The target is a KTSC domain-containing protein from Hyphomicrobiales.

Target sequence: MAVFKTKRLKGVDYHLDHLDPFQFALAVDQASYTVEVHFSCHCFTEEIAAHHTPDLYYSHAGERRAFNMDRYDQSKLLPGLIASLGNRSVYYTRQVNYFFLRDMPNLVGPYVVFFDPAKAKKTGVDVLLNVQSAYCKPGMTDRAAPVRFTTLVEATAKANPVNRGPIQQIKRK

Starting minibinder: MISTIDVKLYRLDDDSSLIGTLRIRLLSKSNKLSHRTVNFVKGNIIGVLSGLGTKEDFEKVKEEVKKKLE

The predicted pose of the binder on its target:
Amino acid sequence: MAVFKTKRLKGVDYHLDHLDPFQFALAVDQASYTVEVHFSCHCFTEEIAAHHTPDLYYSHAGERRAFNMDRYDQSKLLPGLIASLGNRSVYYTRQVNYFFLRDMPNLVGPYVVFFDPAKAKKTGVDVLLNVQSAYCKPGMTDRAAPVRFTTLVEATAKANPVNRGPIQQIKRK
Amino acid sequence: MISTIDVKLYRLDDDSSLIGTLRIRLLSKSNKLSHRTVNFVKGNIIGVLSGLGTKEDFEKVKEEVKKKLE
Repeated sequence: MAVFKTKRLKGVDYHLDHLDPFQFALAVDQASYTVEVHFSCHCFTEEIAAHHTPDLYYSHAGERRAFNMDRYDQSKLLPGLIASLGNRSVYYTRQVNYFFLRDMPNLVGPYVVFFDPAKAKKTGVDVLLNVQSAYCKPGMTDRAAPVRFTTLVEATAKANPVNRGPIQQIKRK
Repeated sequence: MISTIDVKLYRLDDDSSLIGTLRIRLLSKSNKLSHRTVNFVKGNIIGVLSGLGTKEDFEKVKEEVKKKLE
């Protein structure tokens, strides 16, 4: 059963099962960690505003938001971006969460993905990676404190702290 | 009906370069087509299939594309 119900818009169904939970293996030196990824509906919806017509409304997990076609289109690449992070840098926010970003063809500004890792309590999974939102954000900062994704996953799996490094220029890969 | 599936291939280099596009049309057994997306990762390439089709149509196209990347 799909996590996100299909969105029907103007007589056409839009499936969202590309955003169902999935797992991938991440190699870190001699170890391998199983990461399970979950997505928020914020990855394809936005906050309701006065200009939204009711046919755009989308309810999930106690939230009512507006289906956003641009976010939906951008989300098509999102699972692949996460599964292929490898040892690339991700960045701390001011809070407890992280982000990474990509320059994408035909976007004005970077595609920014906000996520939160947690040690998994589920057998056979080491890290639960909760993708909180993903969207094009033209005003995104170009300086933040980095950490390698491999370092973050390994520390999270071991319940070890991850030390914050100095703020640096974000690498736009 | 005719399924129309766009295939986009991205290389996982510094800028996630779009390195290929392809539009595939095929006869579908179904009279009801929906917007779908299917991802795959093979080596340093992300494949994104999207368009109008059934789940079976997408899986068939995915396997054909993956074969051509070998």

All structures and binding changes here are computed predictions, and none has been confirmed by measurement.

The first variant is D15E, at a binder loop residue that only grazes the target's D103 and K173. Its complex is predicted to be about as tight as the starting one. The longer glutamate brushes the same two residues with the same charge, and the starting design stays.

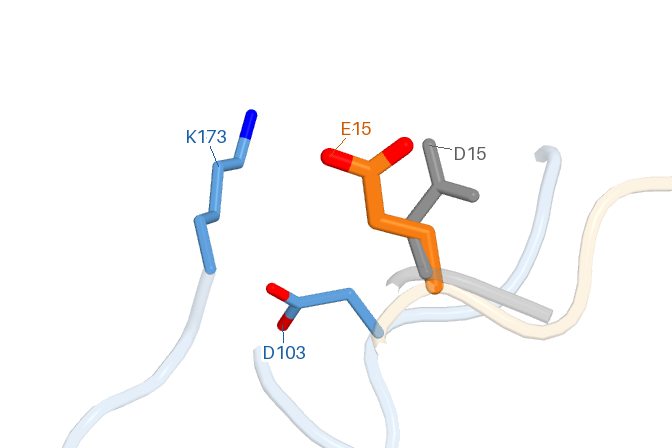
D15E near target D103 and K173, with the old side chain in gray, the new one in orange and the target's residues in blue. These views use one predicted model apiece and draw its polar contacts as dashes; a bond that most other predictions lack is treated as absent in the text.

D15E/H35E pairs that mutation with one in the binder's third strand, where H35 rests against target V12 and Y14 and forms backbone hydrogen bonds with target D13 and H15. This variant is predicted to perform better and becomes the best design so far.

E35 keeps those contacts, and E15 now grazes target D103 and M104. Binder R36 gains a salt bridge to target D17, while binder D13 loses a backbone hydrogen bond to target R88. Since D15E alone made little difference, H35E probably supplies the gain.

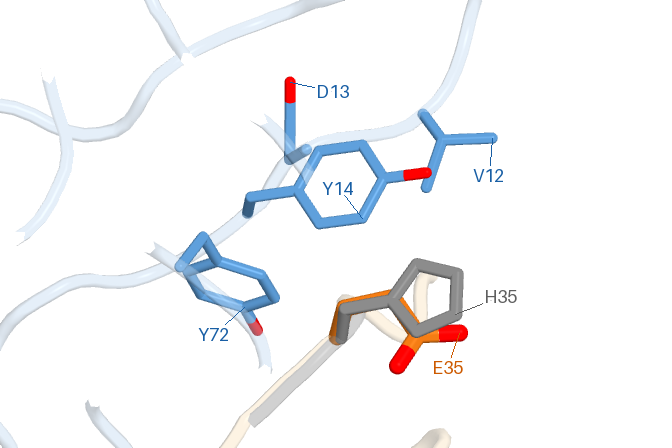
H35E with target V12, D13, Y14 and Y72.

E15Q/E35I removes both new negative charges, one at the lightly touching loop and one on the strand that pairs with the target. According to the prediction, it binds worse than the best design so far. I35 makes the same contacts as glutamate, and Q15 remains peripheral. Lost charge may matter, but the two mutations cannot be separated.

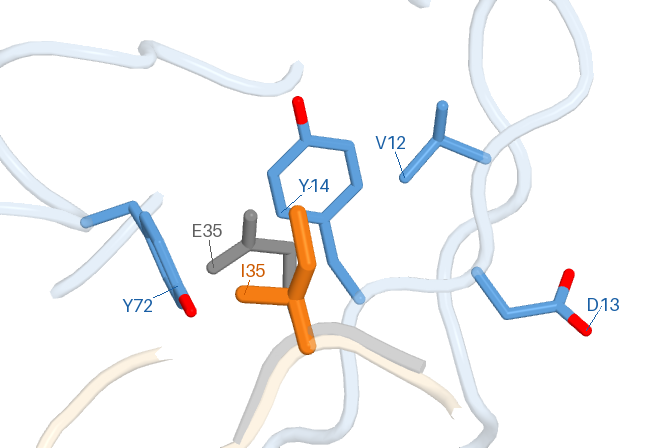
E35I with target V12, D13, Y14 and Y72.

I46V trims a residue in the binder's fourth strand that lies against L77, G80 and L81 of a target helix. The modelled complex is about as tight as before, and the mutation is not kept. Valine holds on to L77 and G80 but falls short of L81, suggesting that this one contact is dispensable.

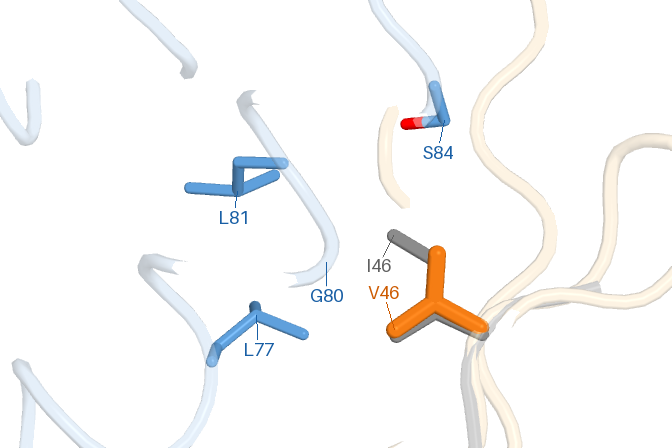
I46V with target L77, G80, L81 and S84.

K8V changes a residue in the binder's first strand that has no consistent contact with the target. The variant is predicted to perform better and is carried forward.

Valine makes no steady contact either, though a backbone hydrogen bond to target R88 shifts from binder L12 to binder D13. The contacts offer no clear explanation. Valine favors β-strands, so it may help by steadying the binder's own sheet.

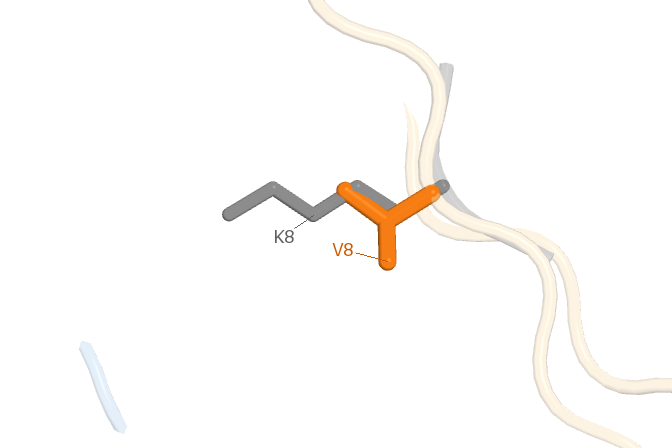
K8V, with no target residue close enough to be drawn.

L12K puts a charge where the binder's leucine nestles against target L81 and M104. Predicted binding is far worse than for the best design so far. Lysine lies against target S84 instead, and the loss spreads: binder V41 leaves target G80, I46 leaves L81, and R36 loses its salt bridge to D17. A charged side chain probably suits this hydrophobic patch poorly.

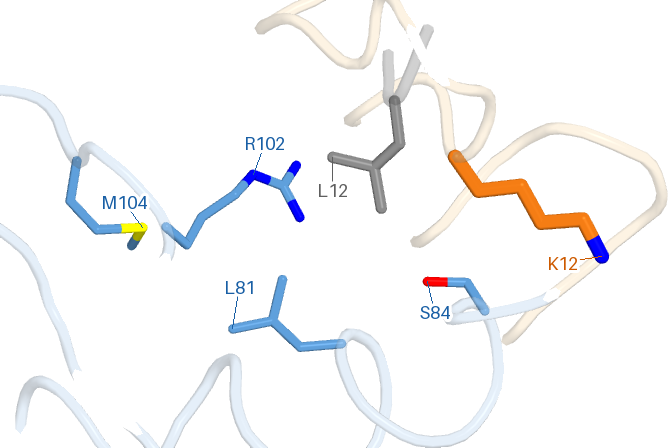
L12K with target L81, S84, R102 and M104.

E35R reverses the charge of the binder residue that touches target Y14 and pairs its backbone with target D13 and H15. The complex is predicted to be much looser. Arginine preserves all of these contacts, so they do not account for the drop. Together with H35E, the result suggests a preference for negative charge here.

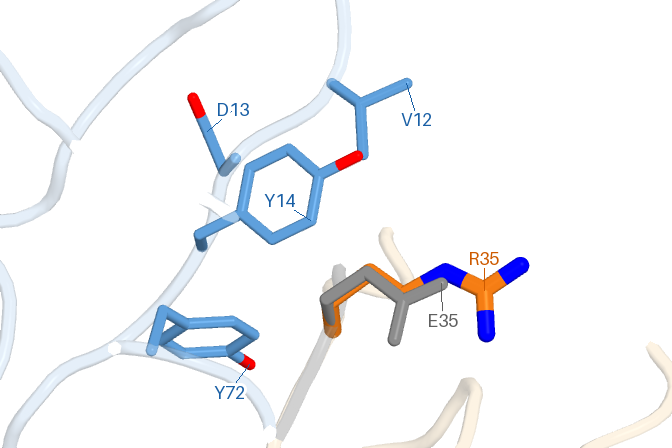
E35R with target V12, D13, Y14 and Y72.

K55I removes a salt bridge between a lysine in the binder's helix and target D17. In the prediction, the variant performs on par with the best design so far, which stays unchanged. Isoleucine has no lasting contact with the target, so the bridge seems to add little, as is common for ion pairs exposed to water.

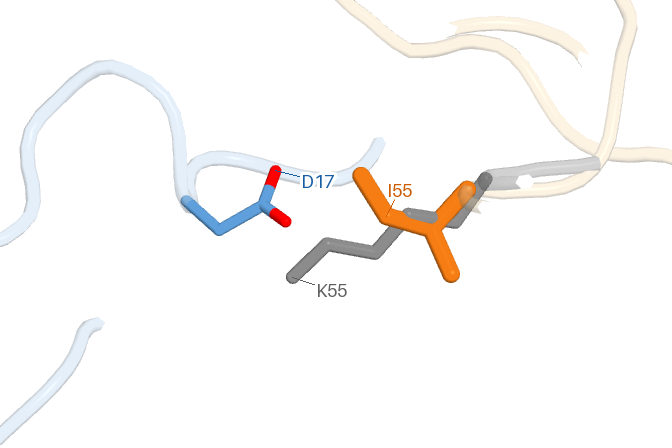
K55I with target D17.

E35F/S50R enlarges two binder residues: the strand-pairing glutamate beside target Y14, and a serine that sits against target K76. The variant is predicted to bind far worse, and it cannot be placed on the target with confidence. Its contacts are therefore unknown. Losing the acid at 35 and setting arginine beside a lysine are both plausible causes.

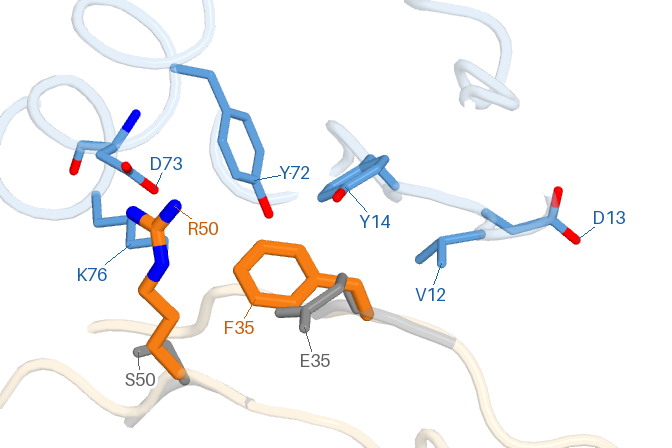
E35F/S50R laid onto the earlier design's pose, with target V12, D13, Y14, Y72, D73 and K76.

S16N alters a serine in the binder's second strand that hydrogen-bonds to target R102 and touches M104. The predicted complex is looser. Asparagine loses the hydrogen bond and only skims target L81, R102, D103 and M104. Binder Y10 and L12 both lose M104, and L12 moves from target L81 to S84. The larger side chain may be nudging its neighbors out of place.

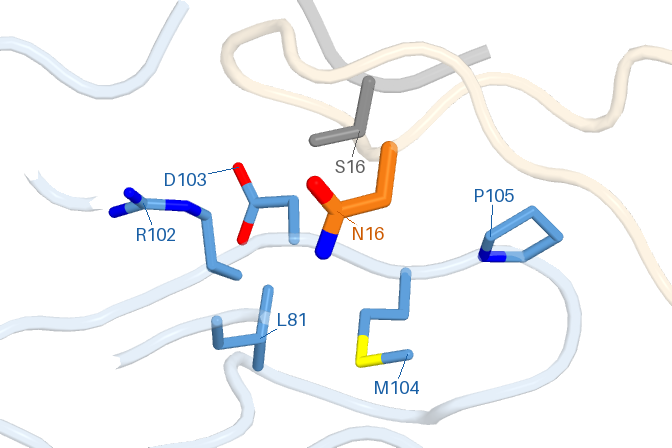
S16N with target L81, R102, D103, M104 and P105.

D13R/E35N replaces two binder acids: D13, with its backbone hydrogen bond to target R88, and E35 on the pairing strand. The variant is expected to perform worse against the target. R13 adds a backbone hydrogen bond to target R102, and N35 keeps the glutamate's contacts. A positive charge near two target arginines could be costly, as could a neutral residue at 35, but neither is tested alone.

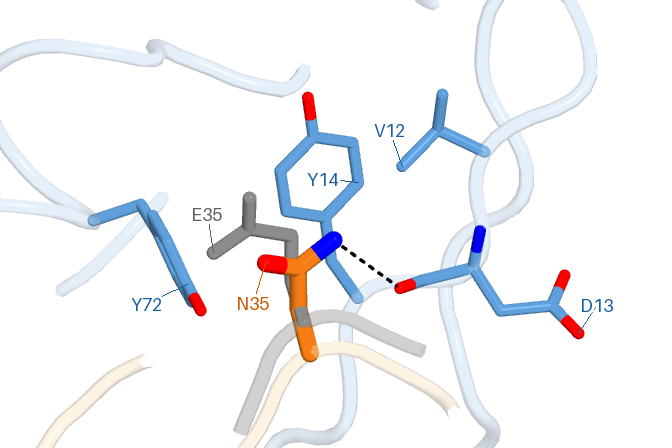
E35N with target V12, D13, Y14 and Y72.

R36S shortens a binder arginine that lies against target H15, hydrogen-bonds to it and forms a salt bridge with target D17. According to the prediction, binding is far worse. Serine makes only glancing contact with target H15 and Y72. It gives up both the polar bonds and the broad contact surface, and either could explain the loss.

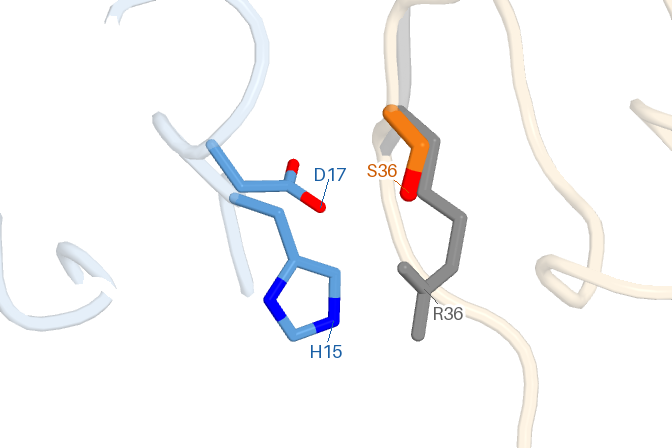
R36S with target H15 and D17.

Y10W enlarges the binder's aromatic ring that sits among target L77, M104 and P105. The complex is predicted to be looser than with the best design so far.

Tryptophan touches the same three residues, but its surroundings shift. Binder L12 loses target M104, S16 loses its hydrogen bond to R102, and L18 loses P105. Binder N39 and I46 gain contacts with target G80 and S84, apparently too little to compensate. The bigger ring probably crowds a site that tyrosine already fills.

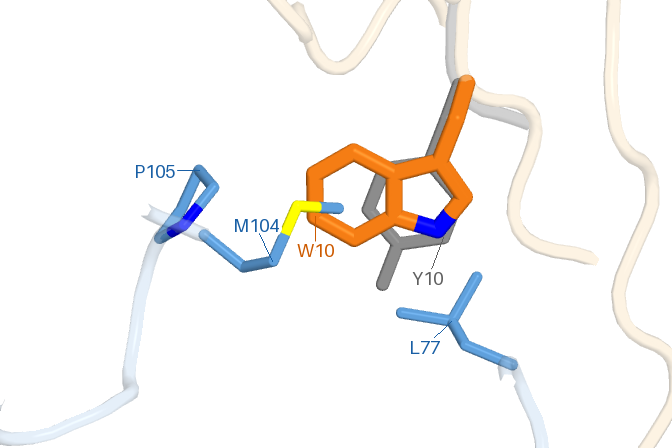
Y10W with target L77, M104 and P105.

R36W returns to the binder arginine that engages target H15 and D17. This variant is predicted to perform better and becomes the best design so far.

Tryptophan lies against both residues, with neither the hydrogen bond nor the salt bridge. Read alongside R36S, this suggests that covering the surface matters more than pairing charges. Arginine and tryptophan both offer a large, flat group, which serine lacks.

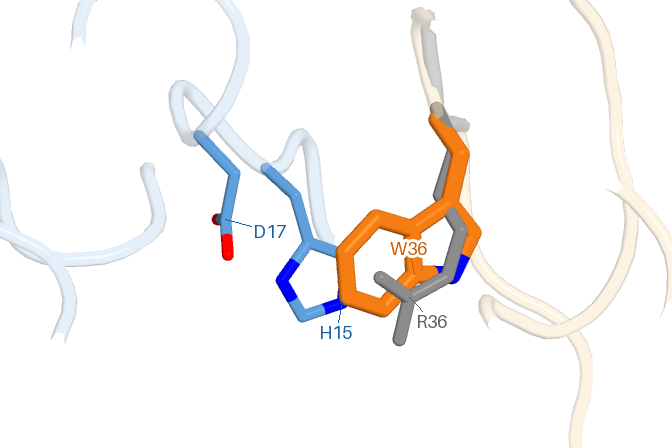
R36W with target H15 and D17.

L18F changes a leucine in the binder's second strand that rests on target P105. Predicted binding is far worse. Phenylalanine still touches P105, but binder L12 slips from target L81 to S84, and binder E15 loses target K173. The rigid ring may displace this side of the binder.

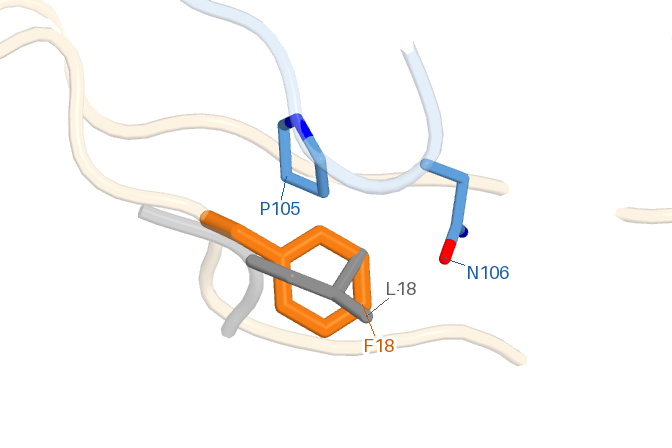
L18F with target P105 and N106.

N39F places a ring on the binder's third strand, where asparagine touches target P79. The modelled complex is looser, and the mutation is dropped. Phenylalanine reaches both P79 and G80 of the target, so lost contact does not explain the result. A small polar residue may simply fit better against this helix.

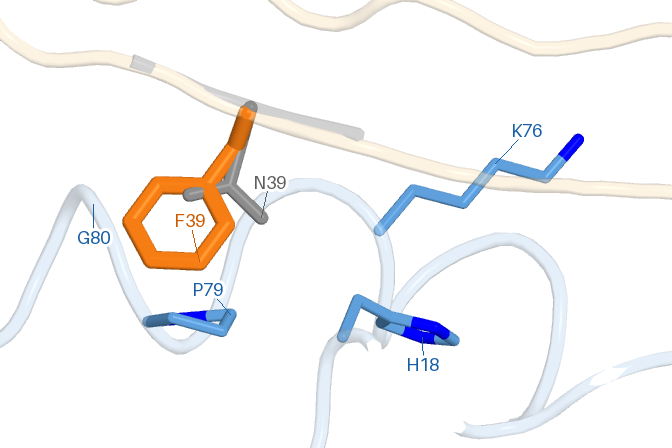
N39F with target H18, K76, P79 and G80.

The best design overall carries K8V/D15E/H35E/R36W. It has a confidently modelled interface and is predicted to bind far better than the starting design.

Final sequence: MISTIDVVLYRLDDESSLIGTLRIRLLSKSNKLSEWTVNFVKGNIIGVLSGLGTKEDFEKVKEEVKKKLE

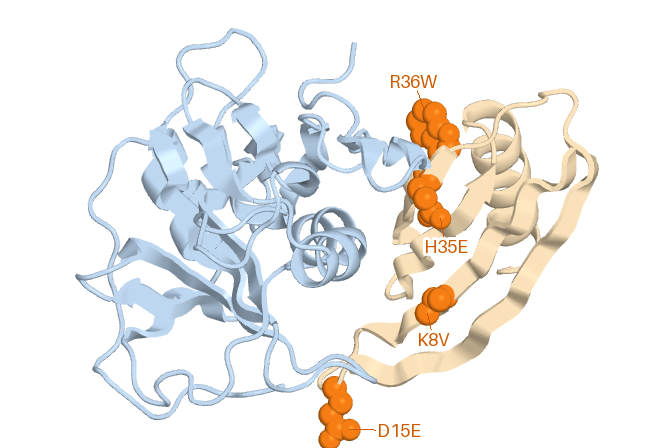
The final complex, with the target in pale blue, the binder in pale orange and side chains that differ from the start as orange spheres.

The predictions favor a binder that pairs its third strand with target residues 13 to 15. Glutamate is preferred at binder position 35, and every variant that replaces it fares worse, although only arginine is tested alone. Position 36 wants a large side chain over target H15 and D17, with tryptophan ahead of arginine and serine far behind.

They also favor a close fit around target L77, L81, M104 and P105, supplied by binder Y10, L12 and L18, with a small S16 hydrogen-bonding to target R102. Away from the interface, valine is preferred to lysine at binder position 8, while positions 15, 46 and 55 tolerate the individual swaps tried. The changes to avoid are positive charge at binder positions 12 and 35, a small residue at 36, and added bulk at 10, 16, 18 and 39.